Student: What is the starting design, and how does it sit?
The target, an insect peptidylprolyl isomerase: MVKKTLQGGVAIEDLKIGNGPVAKPGRMVSVYYIGRLKQNNKSFDSTQQGPGFKFRLGSNEVIKGWDLGVAGMKVGGKRKIVCPPHMAYGSKGSPPVIPPNSTLVFEVELKGVN
The binder, a nanobody numbered sequentially: QVQLQESGGGLVQAGGSLRLSCAASGRTFSLSLMGWFRQAPGKEREFVAAVLRVDGTTYYADSVKGRFTISRDNAKNTVFLQMNSLKPEDTAVYYCAGEHLLAVDTKGTPRSYWGKGTQVTVSS

Modelled complex:
Amino acid sequence: MVKKTLQGGVAIEDLKIGNGPVAKPGRMVSVYYIGRLKQNNKSFDSTQQGPGFKFRLGSNEVIKGWDLGVAGMKVGGKRKIVCPPHMAYGSKGSPPVIPPNSTLVFEVELKGVN
Amino acid sequence: QVQLQESGGGLVQAGGSLRLSCAASGRTFSLSLMGWFRQAPGKEREFVAAVLRVDGTTYYADSVKGRFTISRDNAKNTVFLQMNSLKPEDTAVYYCAGEHLLAVDTKGTPRSYWGKGTQVTVSS
């Protein structure tokens, strides 16, 4: 599996390459995911059932690391995305769940593109 | 759109108990964190308790530990706050709040949702 480092230090690794439509900026995407704090591997959020979590890619509706890291996935694909703090919640974090300066690790499965 | 509706507030004597409920509705409702804040007259809104959807982890302000218990029914998208051993200092408007830890507002902070609040009054 090839690891890549994107702008801002966002790291991605495709765990599975999908066969469907490509997630491009401007498109509505639907995902399953698990998010964890890198420091202790504790999960803070997930959606793994139903229609998935939907957002418009590239539109600042999600943390910056996701707008960069989900782009280019194909439906059916699964990707590990590592977001350094400045591509997530930075020095403020989101207490009490996400401490200051947290690196967030995600496994994301692209379920749909519209 | 996510909407939060509180219930269960009221007047109670010191030492008594109340149970607050907050029902969440909306098509994309899968809030990562749900909880309660409170605001007494002339004071800033303060955190009370929260519970994480993914594994049920709870968080409490020191002022309520041992007296309040937060719980969550994910199937009904409802969070509860059991308030025991109430003191006059607990008198406040209690607000249900929820947060999606990936969706952000225009400032890049987690998108949050707030109820209208329910009054809890604890008499001596």

Tutor: All structures and binding effects here come from computation, not measurement. The binder's CDR3 puts Leu102 into a pocket of target Tyr33, Ile63, Trp66 and Phe106, flanked by its Leu101 and Val104. CDR1 and CDR2 meet the target around Lys42, Asp45 and Val97.

Student: Binder Ser32 hydrogen-bonds to target Asp45, and Gly108 grazes Tyr89. Will S32M+G108K bind worse?

Tutor: Yes, far worse, by prediction. Met32 reaches Val97 but loses the hydrogen bond, and Lys108 sits near target Lys64, suggesting repulsion.

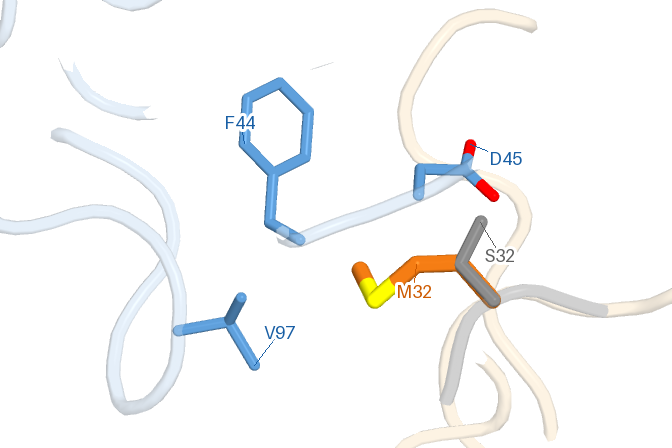
S32M near target Phe44, Asp45 and Val97, with old side chains gray, new ones orange and target residues blue. These views use one predicted model apiece and draw its polar contacts as dashes; the discussion ignores those that don't recur across predictions.

Student: Tyr59 rests on target Pro96 and Val97; Val104 on Glu61, Val62, Ile63 and Tyr89. Does Y59H+V104A improve binding?

Tutor: No, predicted binding is far worse. No reliable pose emerges; both mutations shed hydrophobic surface, which may explain it.

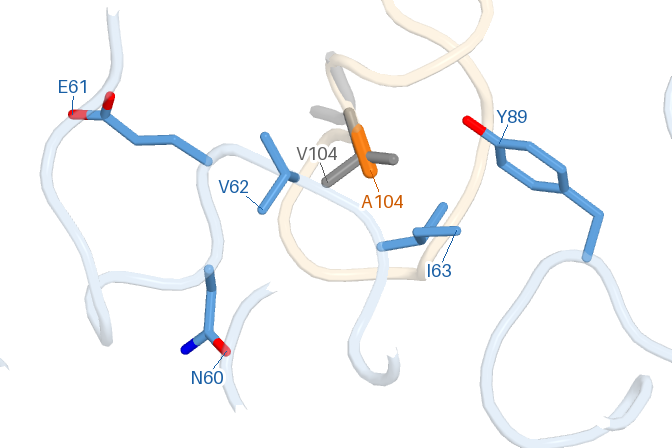
V104A beside target Val62, Ile63 and Tyr89.

Student: Val54 touches target Ser43, Phe44 and Asp45, and Thr57 hydrogen-bonds to Lys42. Is V54A+T57F+V104Q harmful?

Tutor: Yes, likely very harmful. Ala54 and Phe57 hardly reach the target, and Gln104 loses Tyr89, so the damage may be shared.

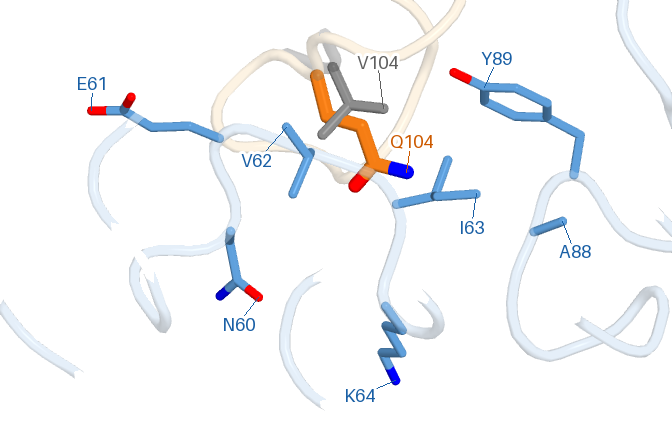
V104Q beside target Glu61, Ile63 and Tyr89.

Student: Leu52 lies against target Phe44 and Val97, and Pro110 against Tyr89. Does S32N+L52I+P110L gain or lose affinity?

Tutor: It loses much of its predicted affinity. The pose is too uncertain to blame any one mutation.

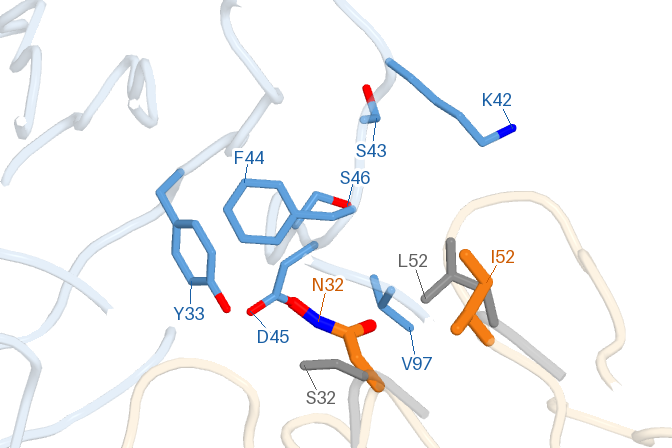
S32N and L52I near target Phe44, Asp45 and Val97.

Student: Leu102 fills the pocket and makes a backbone hydrogen bond with target Ile63. After Y59M+L102H, is binding tighter or weaker?

Tutor: Far weaker in the model, with no dependable pose. Polar histidine probably suits this greasy pocket poorly, though Met59 may contribute.

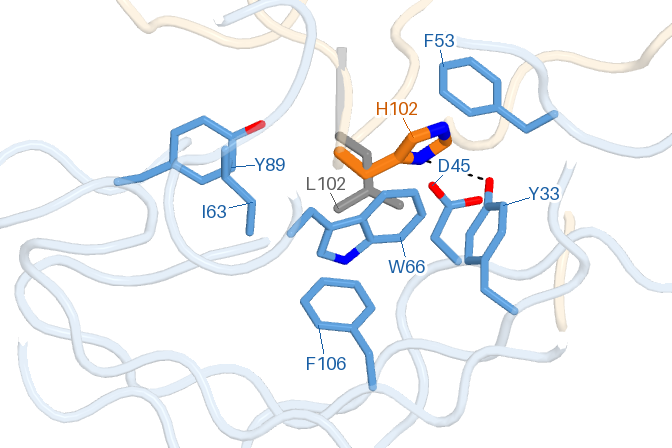
L102H among target Tyr33, Trp66 and Phe106.

Student: Val104 and Pro110 touch target Tyr89, while Thr109 only brushes it. Will V104I+T109N+P110A bind worse?

Tutor: No, it is predicted to bind better and becomes the running best. Ile104 keeps valine's contacts and adds Asn60, Asn109 hydrogen-bonds to Lys92, and Ala110 still meets Tyr89. Fuller packing and the new bond may both help.

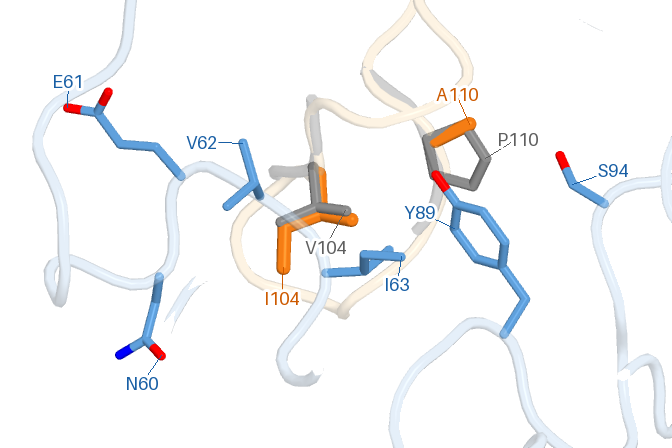
V104I and P110A near target Asn60, Val62 and Tyr89.

Student: Does S32W+N109M+A110P, replacing the partners of target Asp45, Lys92 and Tyr89, improve binding?

Tutor: No, modelled binding falls steeply. The hydrogen bonds to Asp45 and Lys92 vanish. Trp32 reaches Val97 while Leu101 loses it, hinting at crowding.

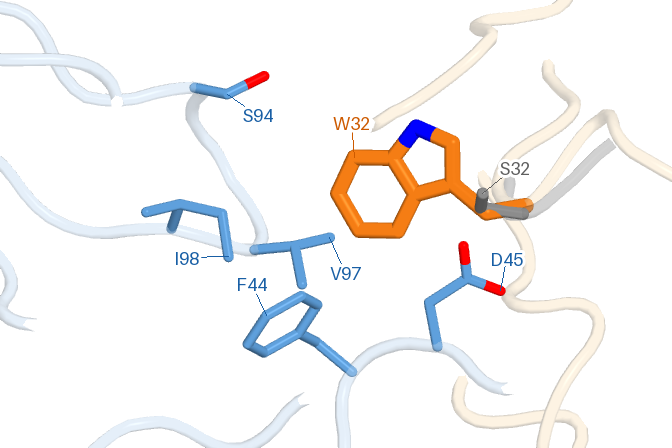
S32W near target Phe44, Asp45 and Val97.

Student: Leu101 contacts target Phe44, Val97 and Ile98, Leu102 holds the pocket, and Ala103 skims its edge. Is L101W+L102Q+A103V harmful?

Tutor: Yes, likely severely, and no trustworthy pose remains. Added bulk and a buried polar amide are both plausible causes.

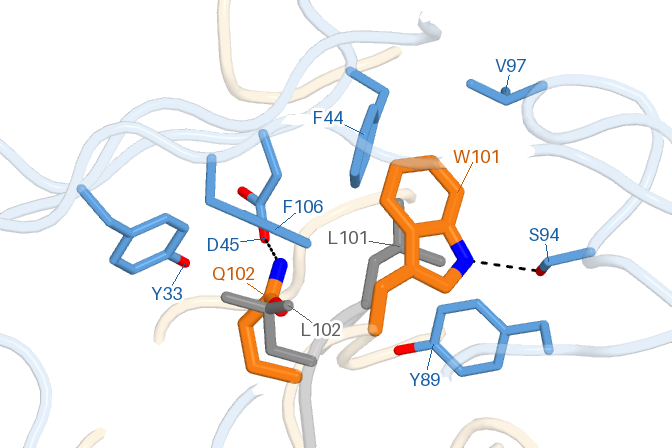
L101W and L102Q near target Phe44, Trp66 and Val97.

Student: Binder Leu33 touches target Val97, Arg53 now salt-bridges to Asp45, and Val54 lies alongside. Does L33Y+R53Y+V54N gain or lose affinity?

Tutor: Neither; predicted affinity is about unchanged, so the running best stays. Binder Tyr33 keeps Val97, Tyr53 loses contact, and Asn54 hydrogen-bonds to Ser43. The salt bridge seems dispensable, or is compensated.

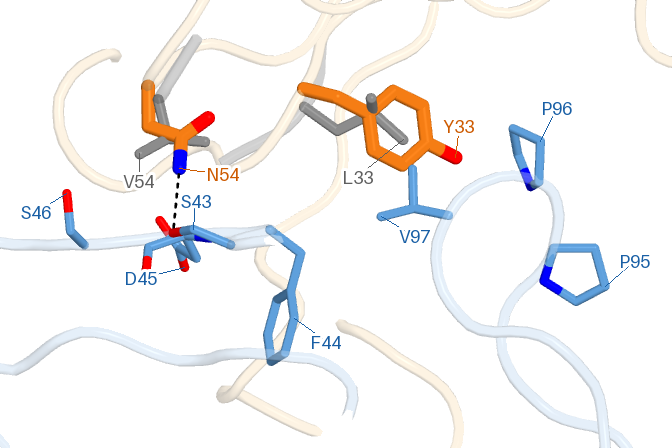
V54N and L33Y near target Ser43, Asp45 and Val97.

Student: Phe29 has no lasting contact, and Glu99 just grazes target Ser94. After F29S+E99I, is binding tighter or weaker?

Tutor: Tighter, the model suggests, and both mutations carry forward. Neither new residue holds the target steadily, so contacts don't explain the gain.

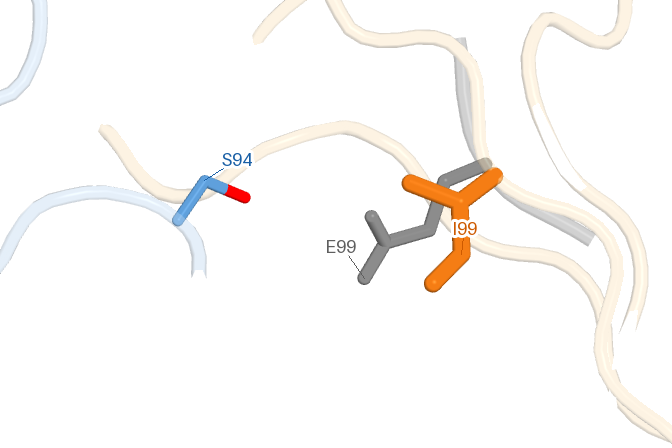
E99I near target Ser94.

Student: Ser29 lacks steady contacts, and Ala110 leans on target Tyr89. Will S29F+A110D bind worse?

Tutor: Yes, far worse by prediction, although Asp110 keeps Tyr89 and hydrogen-bonds to Ser94. Partly burying a charge may be costly, but restoring Phe29 could also matter.

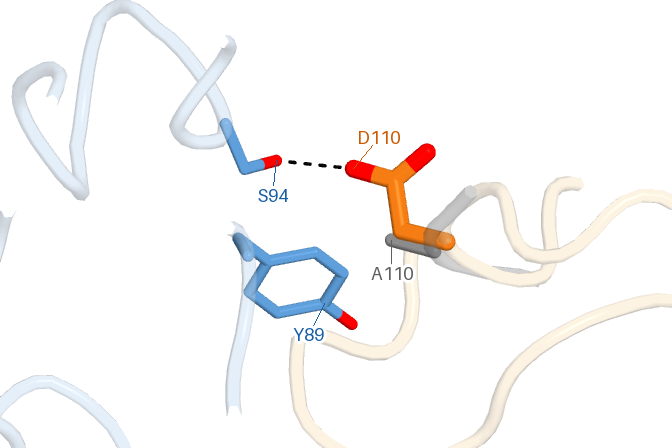
A110D beside target Tyr89 and Ser94.

Student: Leu101 and Leu102 occupy the target's hydrophobic patch and pocket. Does L101K+L102I improve binding?

Tutor: No, computed binding is far worse. Ile102 stays in the pocket and Lys101 hydrogen-bonds to Ser94, but binder Ser32 loses its bond to Asp45. A charge amid Phe44, Val97 and Ile98 is the likelier culprit.

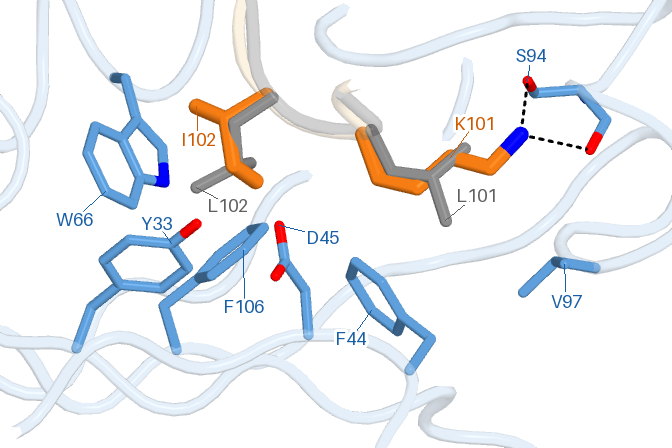
L101K and L102I near target Phe44, Trp66 and Ser94.

Student: His100 rests on target Phe53, next to the pocket around Leu102. Is H100W+L102M harmful?

Tutor: Yes, likely harmful. Trp100 keeps Phe53 and Met102 occupies the pocket, but the backbone bond to Ile63 disappears, suggesting the loop shifts.

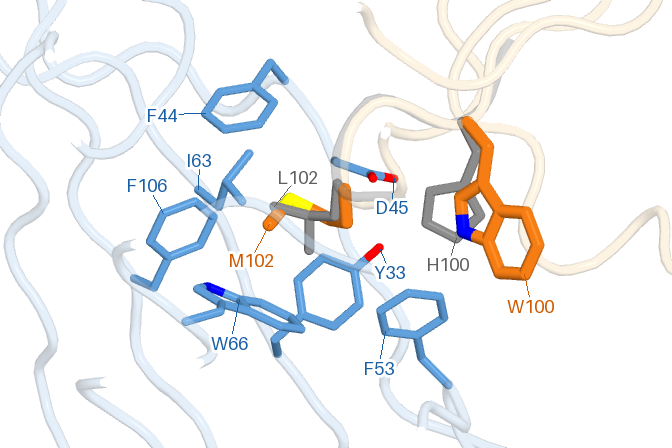
L102M and H100W near target Phe53, Ile63 and Trp66.

Student: Does T57N+L102F, changing the partner of target Lys42 and the pocket residue, gain or lose affinity?

Tutor: It is predicted to lose heavily. Asn57 drops the hydrogen bond to Lys42. Phe102 no longer packs against Ile63 or Phe106, so its ring may fit poorly.

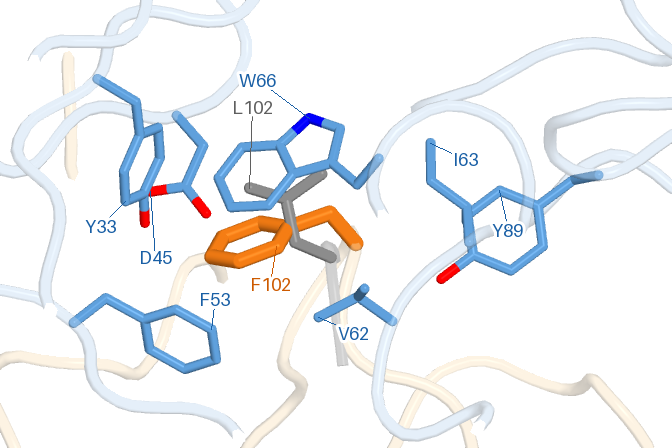
L102F among target Tyr33, Phe53 and Trp66.

Student: Tyr59 covers target Pro96 and Val97, and His100 meets Phe53. After Y59M+H100W, is binding tighter or weaker?

Tutor: Much weaker in the model. Both keep their partners, yet Leu52 loses Phe44 and Asn109 its bond to Lys92, perhaps through a subtle repositioning.

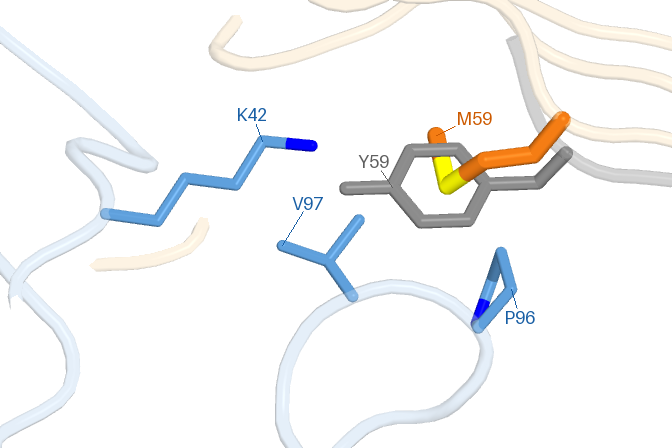
Y59M beside target Pro96 and Val97.

Student: Ser30 has no steady partner, while Leu102 sits in the pocket. Will S30I+L102I bind worse?

Tutor: No, better by prediction, giving a new running best. Ile102 trades packing against Ile63 for Phe44, Phe53 and Val62, retaining the backbone bond. Its shape may fit better, which further implicates Lys101 earlier, though Ile30 could help indirectly.

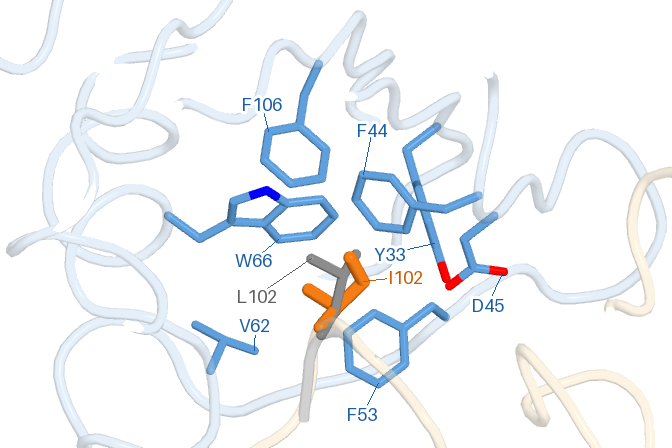
L102I among target Phe44, Phe53, Val62 and Trp66.

Student: Does S32G+H100W, at the contacts with target Asp45 and Phe53, improve binding?

Tutor: No, predicted binding drops sharply. Gly32 has no hydroxyl for Asp45, and Trp100 gains no new partner. Either could be responsible.

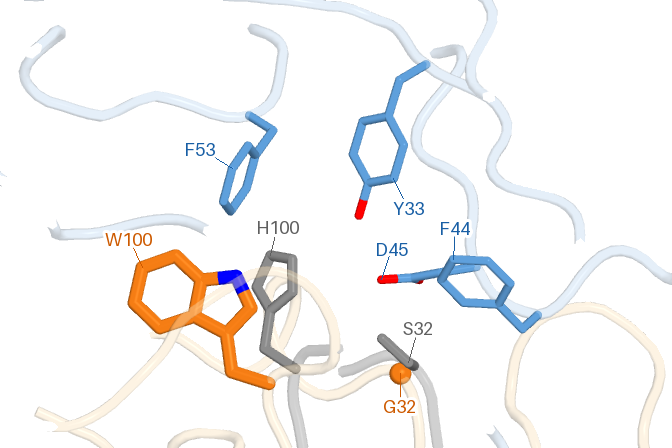
H100W and S32G near target Asp45 and Phe53.

Student: Binder Leu33 touches target Val97, and Ala103 only skims Phe53 and its surroundings. Is L33Y+A103Y harmful?

Tutor: No, likely neutral, so neither is kept. Binder Tyr33 adds Pro96, and Tyr103 packs against Phe53 and hydrogen-bonds to the Lys54 backbone. Ile102 loses Phe44, possibly offsetting those gains.

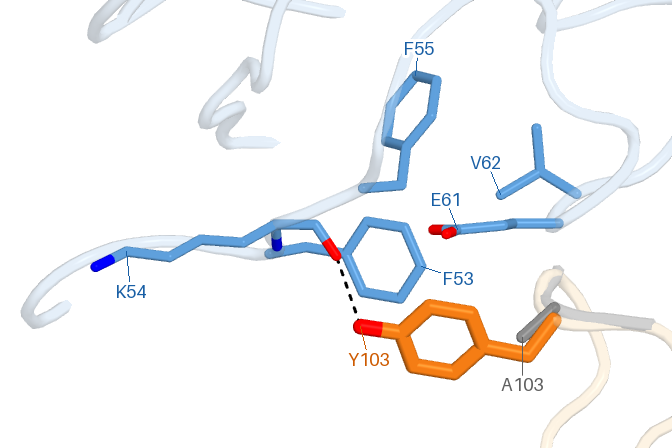
A103Y near target Phe53 and Lys54.

Student: Which design is best overall?

Tutor: The one carrying F29S+S30I+E99I+L102I+V104I+T109N+P110A, predicted to bind far better than the start, in a confident pose.
Its sequence: QVQLQESGGGLVQAGGSLRLSCAASGRTSILSLMGWFRQAPGKEREFVAAVLRVDGTTYYADSVKGRFTISRDNAKNTVFLQMNSLKPEDTAVYYCAGIHLIAIDTKGNARSYWGKGTQVTVSS

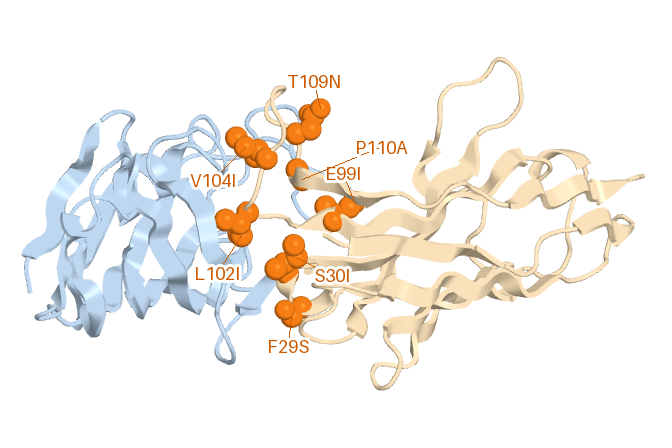
The final complex, with the target pale blue, the binder pale orange and changed side chains as orange spheres.

Student: So what does this target want?

Tutor: The predictions favor branched hydrophobic side chains in CDR3: Leu101 against target Phe44, Val97 and Ile98, Ile102 in the aromatic pocket, and Ile104 against Val62, Ile63 and Tyr89. Positions 102 and 104 also make backbone bonds to Ile63 and Glu61. Around that core, they favor keeping binder Ser32 for Asp45, Asp55 and Thr57 for Lys42, Leu52 and Tyr59 for Val97, His100 for Phe53, and a small, uncharged residue at 110.

They disfavor polar or charged side chains in the core, phenylalanine at 102, tryptophan at 100 and replacing Ser32. Because mutations always came in groups, each preference is an inference, and extra contacts alone do not ensure better predicted binding.